# Mutating a minibinder against ribosomal protein L17

The target is bacterial 50S ribosomal protein L17.

Target sequence: MRHQKKRRIMLPKGRREALIRGLAQSLVLHEQIKTTEARAKVLKGFVDKLINHAKKEDKVSAIRSVNEHLYDKNAAKKLIEVIATRYTDKTSGYTKTIKAGCRAGDSAPMVIVKLT

Starting binder: HDDDEERAEELEAMIQYFAREYDEMLKEVQEKAKENPDAIEEIQKMLEFLEMLDDFLEAMVEELKEMEEEEDD

Predicted starting complex, target first:
């Protein structure tokens, strides 16, 4: 029997990725957001990648790499011009999470994600 | 059962409806960010609603999958 994943067939294409990009842009602009614990795990990895792209020494390459992942120009600009200069001594771990209770309706565990 | 068939059709219709609402609201988030970058709080609330809607969609898709497995006997 071929090992076929049911979730690949049933999952909407690109929908969740677009949501993660929106959350990442809001995090860049506000420097904190509230989201589900499950999405925060994905978001932390994505934001680490974005900040490392923005830290590239070649500014043209940094802008190109960031714009491949973000569509909000204000967020991309802030990431490259402001946020990338903060973390010269790190290569990861640019966010922290704080427990924020549960979401009404379905009791989904919530966290606040902050830039460190 | 026949009730299960009706429920499955209902779930399919709801999934299609809410998936369309999700896509439309995501476009609204992107447009609002361009038109009014100071609308930070509104964008945050729209993203929070999209998270709930995405989780709701996944739950309905999972329920439909379980019903189809039961019908296959």
């Amino acid at each position: 029997m071929r090992h076929q994943k049911k979730r690949r067939i049933m999952l909407p294409k690109g929908r969740r990725e677009a949501l993660i990009r929106g959350l990442a842009q809001s995090l860049v602009l506000h420097e904190q957001i509230k989201t589900t614990e499950a999405r925060a795990k994905v978001l932390k990895g994505f934001v680490d990648k974005l900040i490392n792209h923005a830290k590239k020494e070649d500014k043209v390459s940094a802008i190109r790499s960031v714009n491949e992942h973000l569509y909000d120009k204000n967020a991309a600009k802030k990431l490259i011009e402001v946020i990338a200069t903060r973390y010269t001594d790190k290569t990861s771990g640019y966010t922290k999470t704080i427990k924020a209770g549960c979401r009404a309706g379905d009791s989904a565990p919530m966290v606040i994600v902050k830039l460190t | 059962h026949d009730d299960d068939e009706e429920r499955a059709e209902e779930l399919e219709a709801m999934i299609q409806y809410f998936a369309r609402e999700y896509d439309e609201m995501l476009k609204e988030v992107q447009e609002k960010a361009k038109e009014n970058p100071d609308a930070i709080e509104e964008i945050q609330k729209m993203l929070e609603f999209l998270e709930m809607l995405d989780d709701f969609l996944e739950a309905m898709v999972e329920e439909l999958k379980e019903m189809e497995e039961e019908e296959d006997d």

Every structure and binding effect described here is a computed prediction, not a measurement.

## 1. Positions 40, 51 and 52

The first mutant changes the binder's second helix: isoleucine 40 to valine, glutamate 51 to lysine and methionine 52 to arginine. Ile40 rests on target His30 and Met52 on target Arg103. Glu51 lies against target Leu19 and Leu23, hydrogen-bonds to Thr35 and forms a salt bridge with Arg39.

Predicted affinity decreases sharply, and the starting design stays. The model finds no reliable placement for the mutant. Reversing the charge beside target Arg39 is a plausible cause.

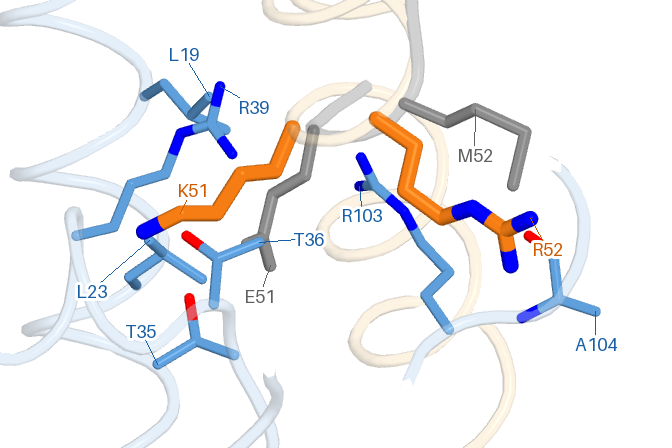
Lys51 and Arg52 overlaid on the earlier pose near target Thr35, Arg39 and Arg103, with old side chains gray, new ones orange and target residues blue. Here and below, any dashes link polar atoms that lie close in one sampled model; only those that persist from model to model count as bonds in the text.

## 2. Positions 50, 54 and 57

Next come leucine 50 to glutamate, aspartate 54 to glutamate and leucine 57 to arginine. Leu50 touches target Leu19, Asp54 pairs with target Arg16 and Arg39, and Leu57 has no lasting partner.

The set is predicted to destabilize the complex greatly and is dropped. Its binding mode is uncertain, but a charge against target Leu19 may be costly, and the longer Glu54 may overshoot the arginines.

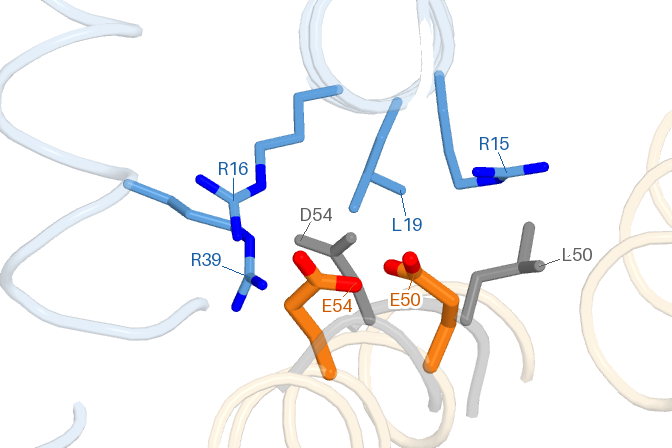
Glu50 and Glu54 overlaid on the earlier pose, with target Arg16, Leu19 and Arg39.

## 3. Positions 33, 38 and 71

This mutant changes alanine 33 to valine, aspartate 38 to glutamate and glutamate 71 to tyrosine. Ala33, in the first helix, grazes target Asp72. Neither Asp38, in the loop, nor Glu71 makes steady contact.

Predicted affinity increases, making this the best design so far. Val33 sits more fully against target Asp72, Tyr71 brushes target Lys6, and Glu38 stays free. Elsewhere, binder Pro37 gains a backbone hydrogen bond to target His30, and binder Gln44 meets target Lys34. Closer packing around the loop may explain the gain.

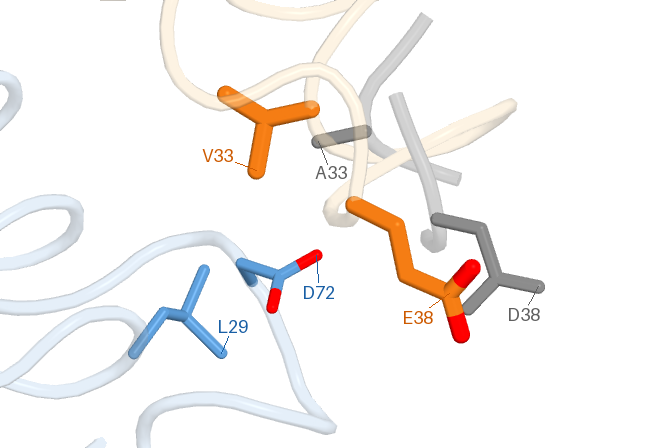
Val33 and Glu38, with target Leu29 and Asp72.

## 4. Positions 26, 54, 68 and 72

The mutations are leucine 26 to methionine, aspartate 54 to glutamate, glutamate 68 to valine and aspartate 72 to asparagine. Leu26 touches target Ala18, and Asp54 now pairs with target Arg15, Arg16 and Arg39. Glu68 hydrogen-bonds to the backbone of target Arg7, and Asp72 to target His3.

By the model, this mutant is far less likely to bind, so it is set aside. No dependable complex emerges. Glu54 is shared with mutant 2, suggesting that length matters there as well as charge.

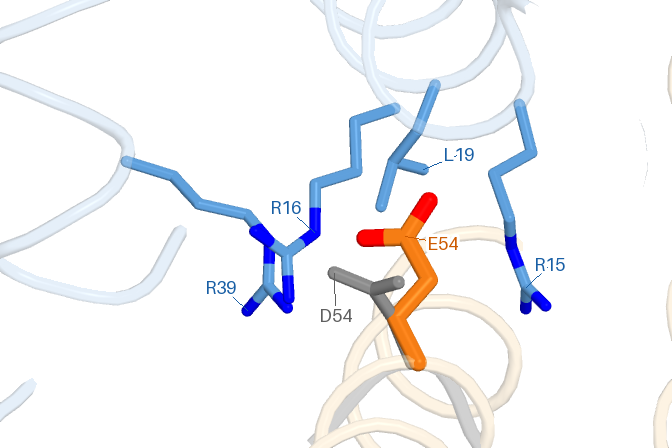
Glu54 overlaid on the earlier pose among target Arg15, Arg16 and Arg39.

## 5. Positions 22, 37, 47 and 64

Here the binder takes tyrosine 22 to glutamine, proline 37 to glutamine, leucine 47 to glutamine and leucine 64 to valine. Tyr22 lies along target Arg15 and hydrogen-bonds to its backbone, while Pro37 bonds to target His30. Leu47 covers target Gly22 and Leu23, and Leu64 meets target Ile9.

A large predicted loss of affinity rules the mutant out, and its position is unresolved. Polar glutamine probably suits the nonpolar patch beneath Leu47 poorly.

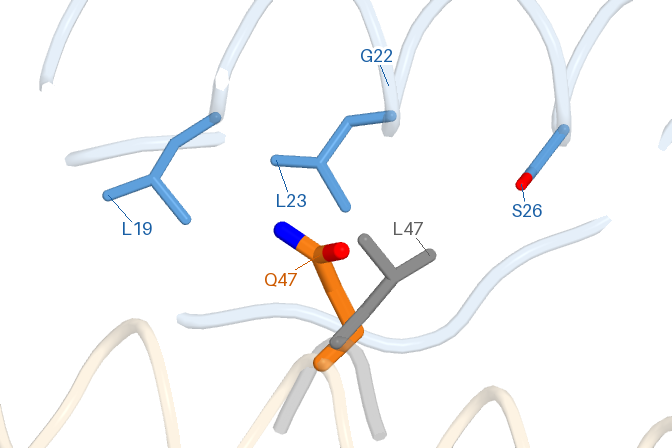
Gln47, with target Leu19, Gly22, Leu23 and Ser26.

## 6. Positions 51, 52, 57 and 68

This set is glutamate 51 to arginine, methionine 52 to phenylalanine, leucine 57 to tyrosine and glutamate 68 to methionine. Glu51 bonds to target Thr35 and Arg39, and Met52 touches target Arg103. Leu57 now lies on target Arg15, and Glu68 contacts target Lys6 and Arg7.

The complex is predicted to be much less stable, and mutant 3 remains the best design so far. No clear pose forms. As in mutant 1, a positive residue 51 may repel target Arg39.

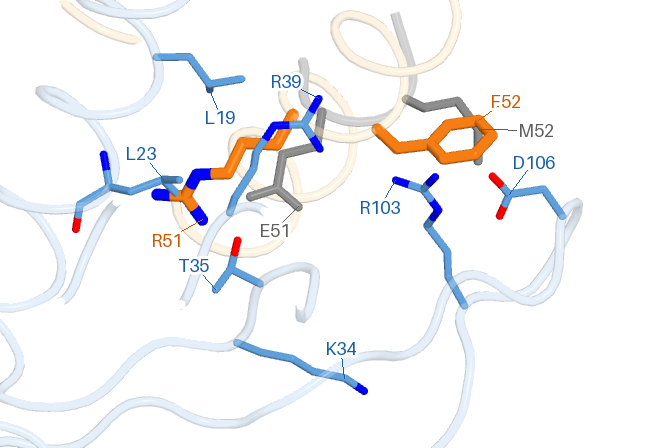
Arg51 and Phe52 overlaid on the earlier pose near target Thr35, Arg39 and Arg103.

## 7. Positions 43, 48, 61 and 68

The second helix receives isoleucine 43 to lysine, glutamate 48 to aspartate, valine 61 to alanine and glutamate 68 to phenylalanine. Ile43 skims target Ser26 and His30, and Glu48 skims target Lys34 and Arg103. Val61 touches target Leu11, and Glu68 bonds to target Arg7.

Modelled affinity falls steeply, and the mutant is discarded. Without a trustworthy pose the cause is unclear, though adding positive charge and removing an acid may disfavor so basic a target.

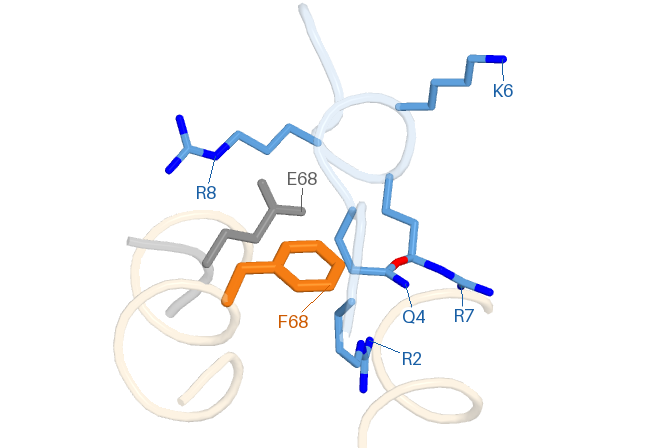
Phe68, with target Lys6, Arg7 and Arg8.

## 8. Positions 34, 51, 55 and 68

The changes are lysine 34 to glutamine, glutamate 51 to arginine, aspartate 55 to asparagine and glutamate 68 to aspartate. Binder Lys34 just reaches target Asp72. Glu51 bonds to target Thr35 and Arg39, Asp55 bridges target Arg39 and Arg103, and Glu68 contacts target Lys6 and Arg7.

The model rates binding as much less likely, and nothing is kept. The pose is undetermined, but losing two acids that face target Arg39 probably hurts.

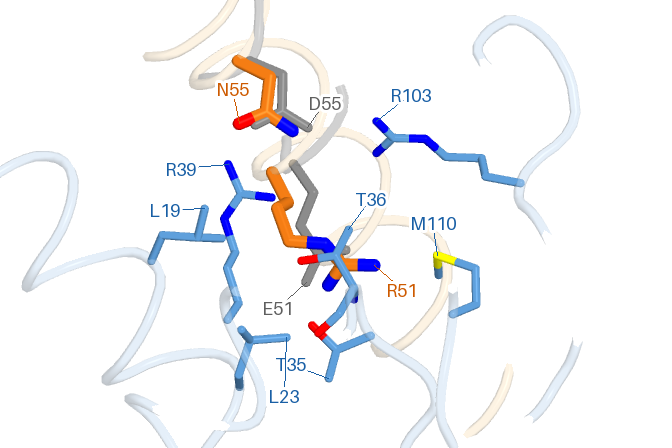
Arg51 and Asn55 overlaid on the earlier pose near target Thr35, Arg39 and Arg103.

## 9. Positions 26, 47, 68 and 72

This mutant combines leucine 26 to phenylalanine, leucine 47 to glycine, glutamate 68 to aspartate and aspartate 72 to asparagine. Leu26 meets target Ala18, and Leu47 covers target Gly22 and Leu23. Glu68 and Asp72 bond to target Arg7 and His3, respectively.

Predicted affinity decreases greatly, so these mutations are abandoned. Phe26 still touches target Ala18, and Asp68 touches target Arg7 without the hydrogen bond. Gly47 and Asn72 have no steady partners. Glycine likely leaves a gap in the interface and weakens the helix.

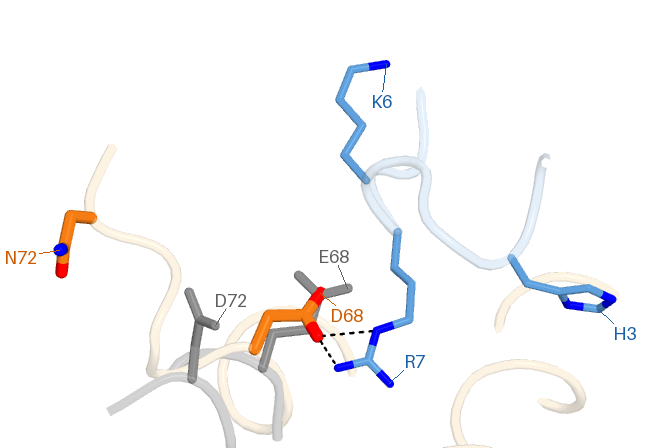
Asp68 and Asn72, with target His3, Lys6 and Arg7.

## 10. Positions 15, 43, 51 and 55

Now the mutations are isoleucine 15 to tyrosine, isoleucine 43 to leucine, glutamate 51 to phenylalanine and aspartate 55 to glutamate. Ile15 lightly contacts target Ile9 and Leu11, and Ile43 target Ser26 and His30. Glu51 and Asp55 both engage target Arg39.

Together they are predicted to destabilize the complex severely, and none is retained. The model cannot settle on a pose. Phenylalanine could suit the nearby target leucines but cannot replace glutamate's side-chain hydrogen bonding.

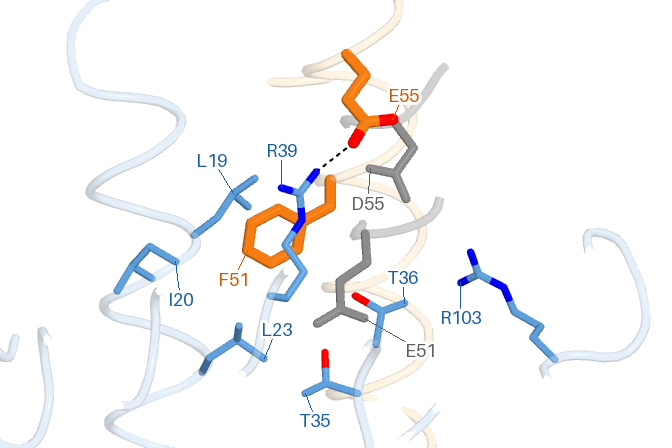
Phe51 and Glu55, with target Leu19, Thr35, Arg39 and Arg103.

## 11. Positions 12, 23, 26 and 57

The binder takes glutamate 12 to asparagine, aspartate 23 to arginine, leucine 26 to valine and leucine 57 to tyrosine. Glu12 grazes target Arg8, and the others rest on target Pro12, Ala18 and Arg15, respectively.

This mutant is far less likely to bind, by the model, and is rejected. Its placement is unreliable. The shift toward positive charge may contribute, as may crowding by Tyr57, also present in mutant 6.

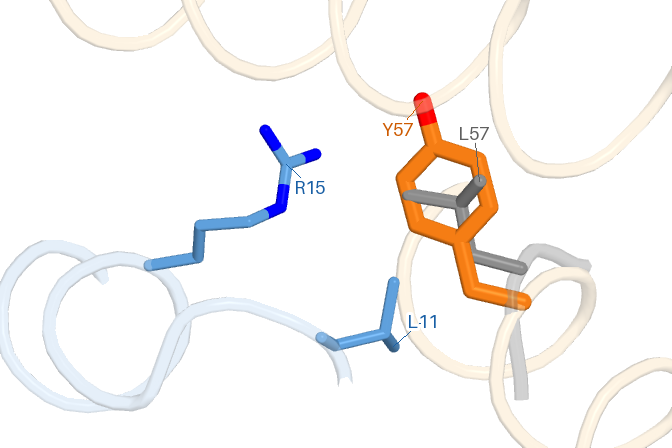
Tyr57, with target Leu11 and Arg15.

## 12. Positions 52, 58, 61 and 68

This set is methionine 52 to asparagine, glutamate 58 to tyrosine, valine 61 to tryptophan and glutamate 68 to tyrosine. Met52 touches target Arg103, and Glu58 pairs with target Arg16. Val61 meets target Leu11, and Glu68 bonds to target Arg7.

Computed affinity drops a long way, leaving mutant 3 in place. No convincing complex is found. Three large rings may crowd this face of the helix, which also gives up two acids.

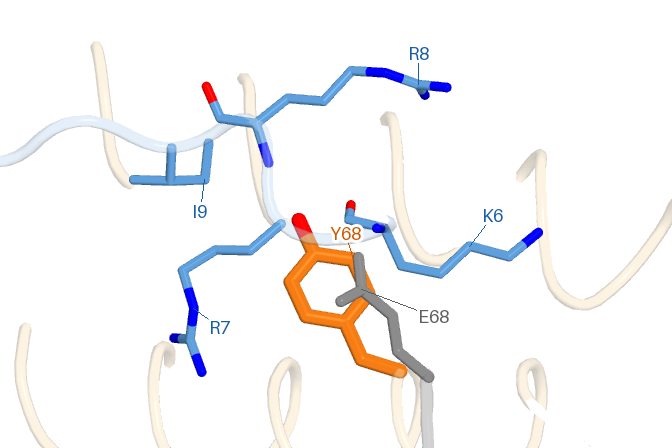
Tyr68 overlaid on the earlier pose, with target Lys6, Arg7 and Ile9.

## 13. Positions 8, 20 and 33

The first helix receives alanine 8 to isoleucine, arginine 20 to alanine and valine 33 to isoleucine. Of the old residues, only Val33 steadily touches the target, at Asp72.

The mutations are predicted to stabilize the complex, giving a new best design so far. Ile33 keeps the same partner, while Ile8 and Ala20 have none, so the contacts do not explain the gain. Removing a positive charge may help.

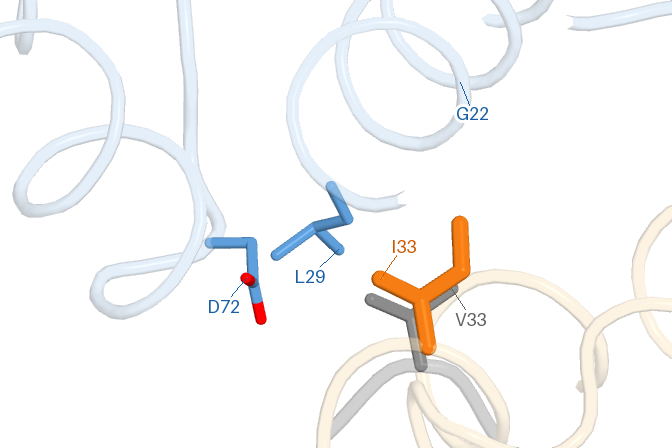
Ile33, with target Gly22, Leu29 and Asp72.

## 14. Positions 22, 26, 52 and 61

The changes are tyrosine 22 to phenylalanine, leucine 26 to methionine, methionine 52 to arginine and valine 61 to glutamate. The old residues contact target Arg15, Ala18, Arg103 and Leu11, respectively.

The model finds this mutant more likely to bind, and all four mutations carry forward. Phe22 loses tyrosine's hydrogen bond but touches target Leu19 as well as Arg15, while Met26 stays on target Ala18. Arg52 bonds to the backbone of target Ala104, despite the like charge of neighboring Arg103. Glu61 forms a salt bridge with target Arg15. These new contacts may share the credit. Arg52 and Met26 evidently can be tolerated, strengthening suspicion of Lys51 in mutant 1 and Glu54 in mutant 4.

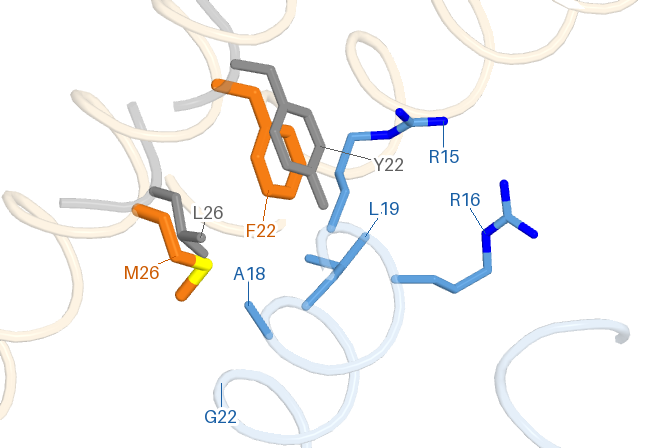
Phe22 and Met26, with target Arg15, Ala18 and Leu19.

## 15. Positions 9, 43 and 48

This mutant changes glutamate 9 to asparagine, isoleucine 43 to glutamine and glutamate 48 to aspartate. Ile43 now rests on target His30, while neither glutamate has a steady partner.

Predicted affinity decreases markedly, and mutant 14 remains the best design so far. Asn9 hydrogen-bonds to target Arg7, but Gln43 only skims target Ser26 and His30, and Asp48 only skims target Arg103 and Met110. Binder Gln44 loses hydrogen bonds to target Ser26, His30 and Gln32. Weaker packing at position 43 is a possible cause.

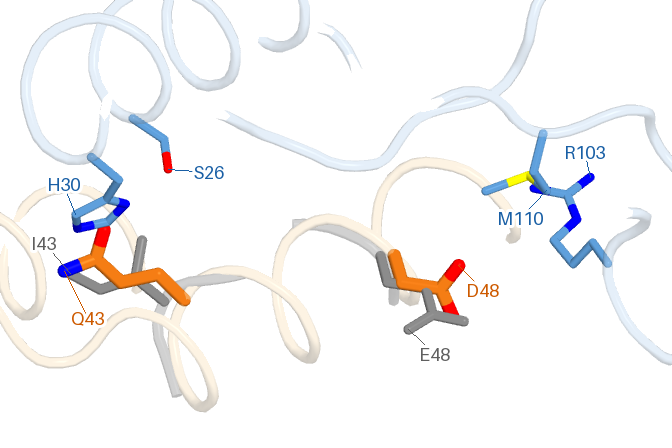
Gln43 and Asp48, with target Ser26, His30, Arg103 and Met110.

## 16. Positions 26, 33, 47 and 55

The mutations are methionine 26 to phenylalanine, isoleucine 33 to valine, leucine 47 to alanine and aspartate 55 to valine. Met26 touches target Ala18, and Ile33 target Asp72. Leu47 covers target Gly22 and Leu23, and Asp55 bridges target Arg39 and Arg103.

The predicted complex is greatly destabilized, so the mutant is dropped. Although its pose is uncertain, Ala47 probably covers too little surface, and Val55 cannot form salt bridges.

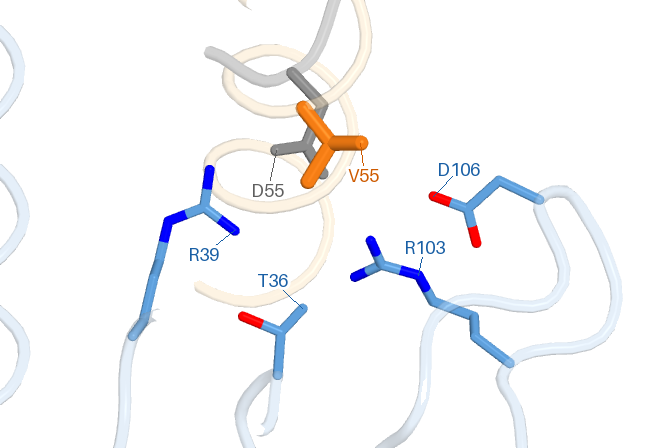
Val55, with target Arg39, Arg103 and Asp106.

## 17. Positions 9, 40, 68 and 72

Here the set is glutamate 9 to asparagine, isoleucine 40 to alanine, glutamate 68 to valine and aspartate 72 to asparagine. Ile40 touches target His30 and Glu68 target Arg7. Glu9 and Asp72 currently lack steady partners.

Predicted affinity increases, and the mutations are kept. Ala40 still meets target His30, and Val68 finds nonpolar target Ile9. Asn9 hydrogen-bonds to target Arg7, and Asn72 to that residue's backbone. Binder Ile15 and Gln16 also engage target residues 10 to 12, so a better grip on this loop may explain the gain. Asn9 and the lost Gln44 hydrogen bonds both recur from mutant 15, pointing to position 43 or 48 for that earlier decline.

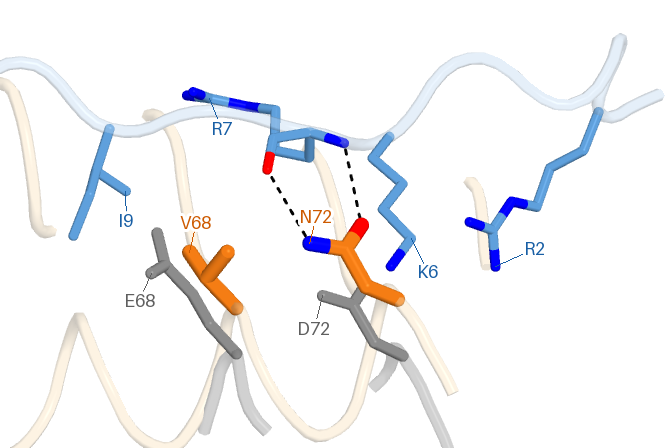
Val68 and Asn72, with target Lys6, Arg7 and Ile9.

## The resulting design

Mutant 17 is the best overall, accumulating the mutations of mutants 3, 13, 14 and 17. Its interface is modelled with confidence, and its predicted affinity is far higher than the starting binder's.

Final binder: HDDDEERINELEAMIQYFAAEFDEMMKEVQEKIKENPEAAEEIQKMLEFLERLDDFLEAMEEELKEMVEEYND

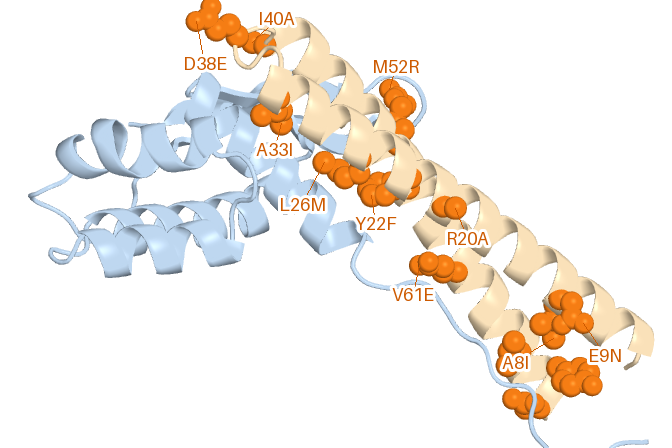
The whole final complex, with the target pale blue, the binder pale orange and side chains that differ from the start as orange spheres.

## What the predictions favor

Because mutations always come in groups, each positional preference is an inference.

The predictions favor acids facing the target's arginines: binder Glu51 at target Thr35 and Arg39, Asp54 at Arg15 and Arg39, Asp55 at Arg39 and Arg103, and Glu61 at Arg15. They also favor nonpolar binder residues along the target's helix: Phe22 at Arg15 and Leu19, Met26 at Ala18, Leu47 at Gly22 and Leu23, and Ile43 at His30. At the edges, binder Ile33 suits target Asp72, Val68 suits target Ile9, and asparagines at 9 and 72 offer hydrogen bonds to target Arg7.

The changes to avoid, by these predictions, are a positive or aromatic residue at binder position 51, a longer or neutral replacement for Asp55, a longer acid at 54, and a small or polar residue at 47. Replacing Ile43 or crowding positions 57 to 68 with aromatic rings also looks unfavorable.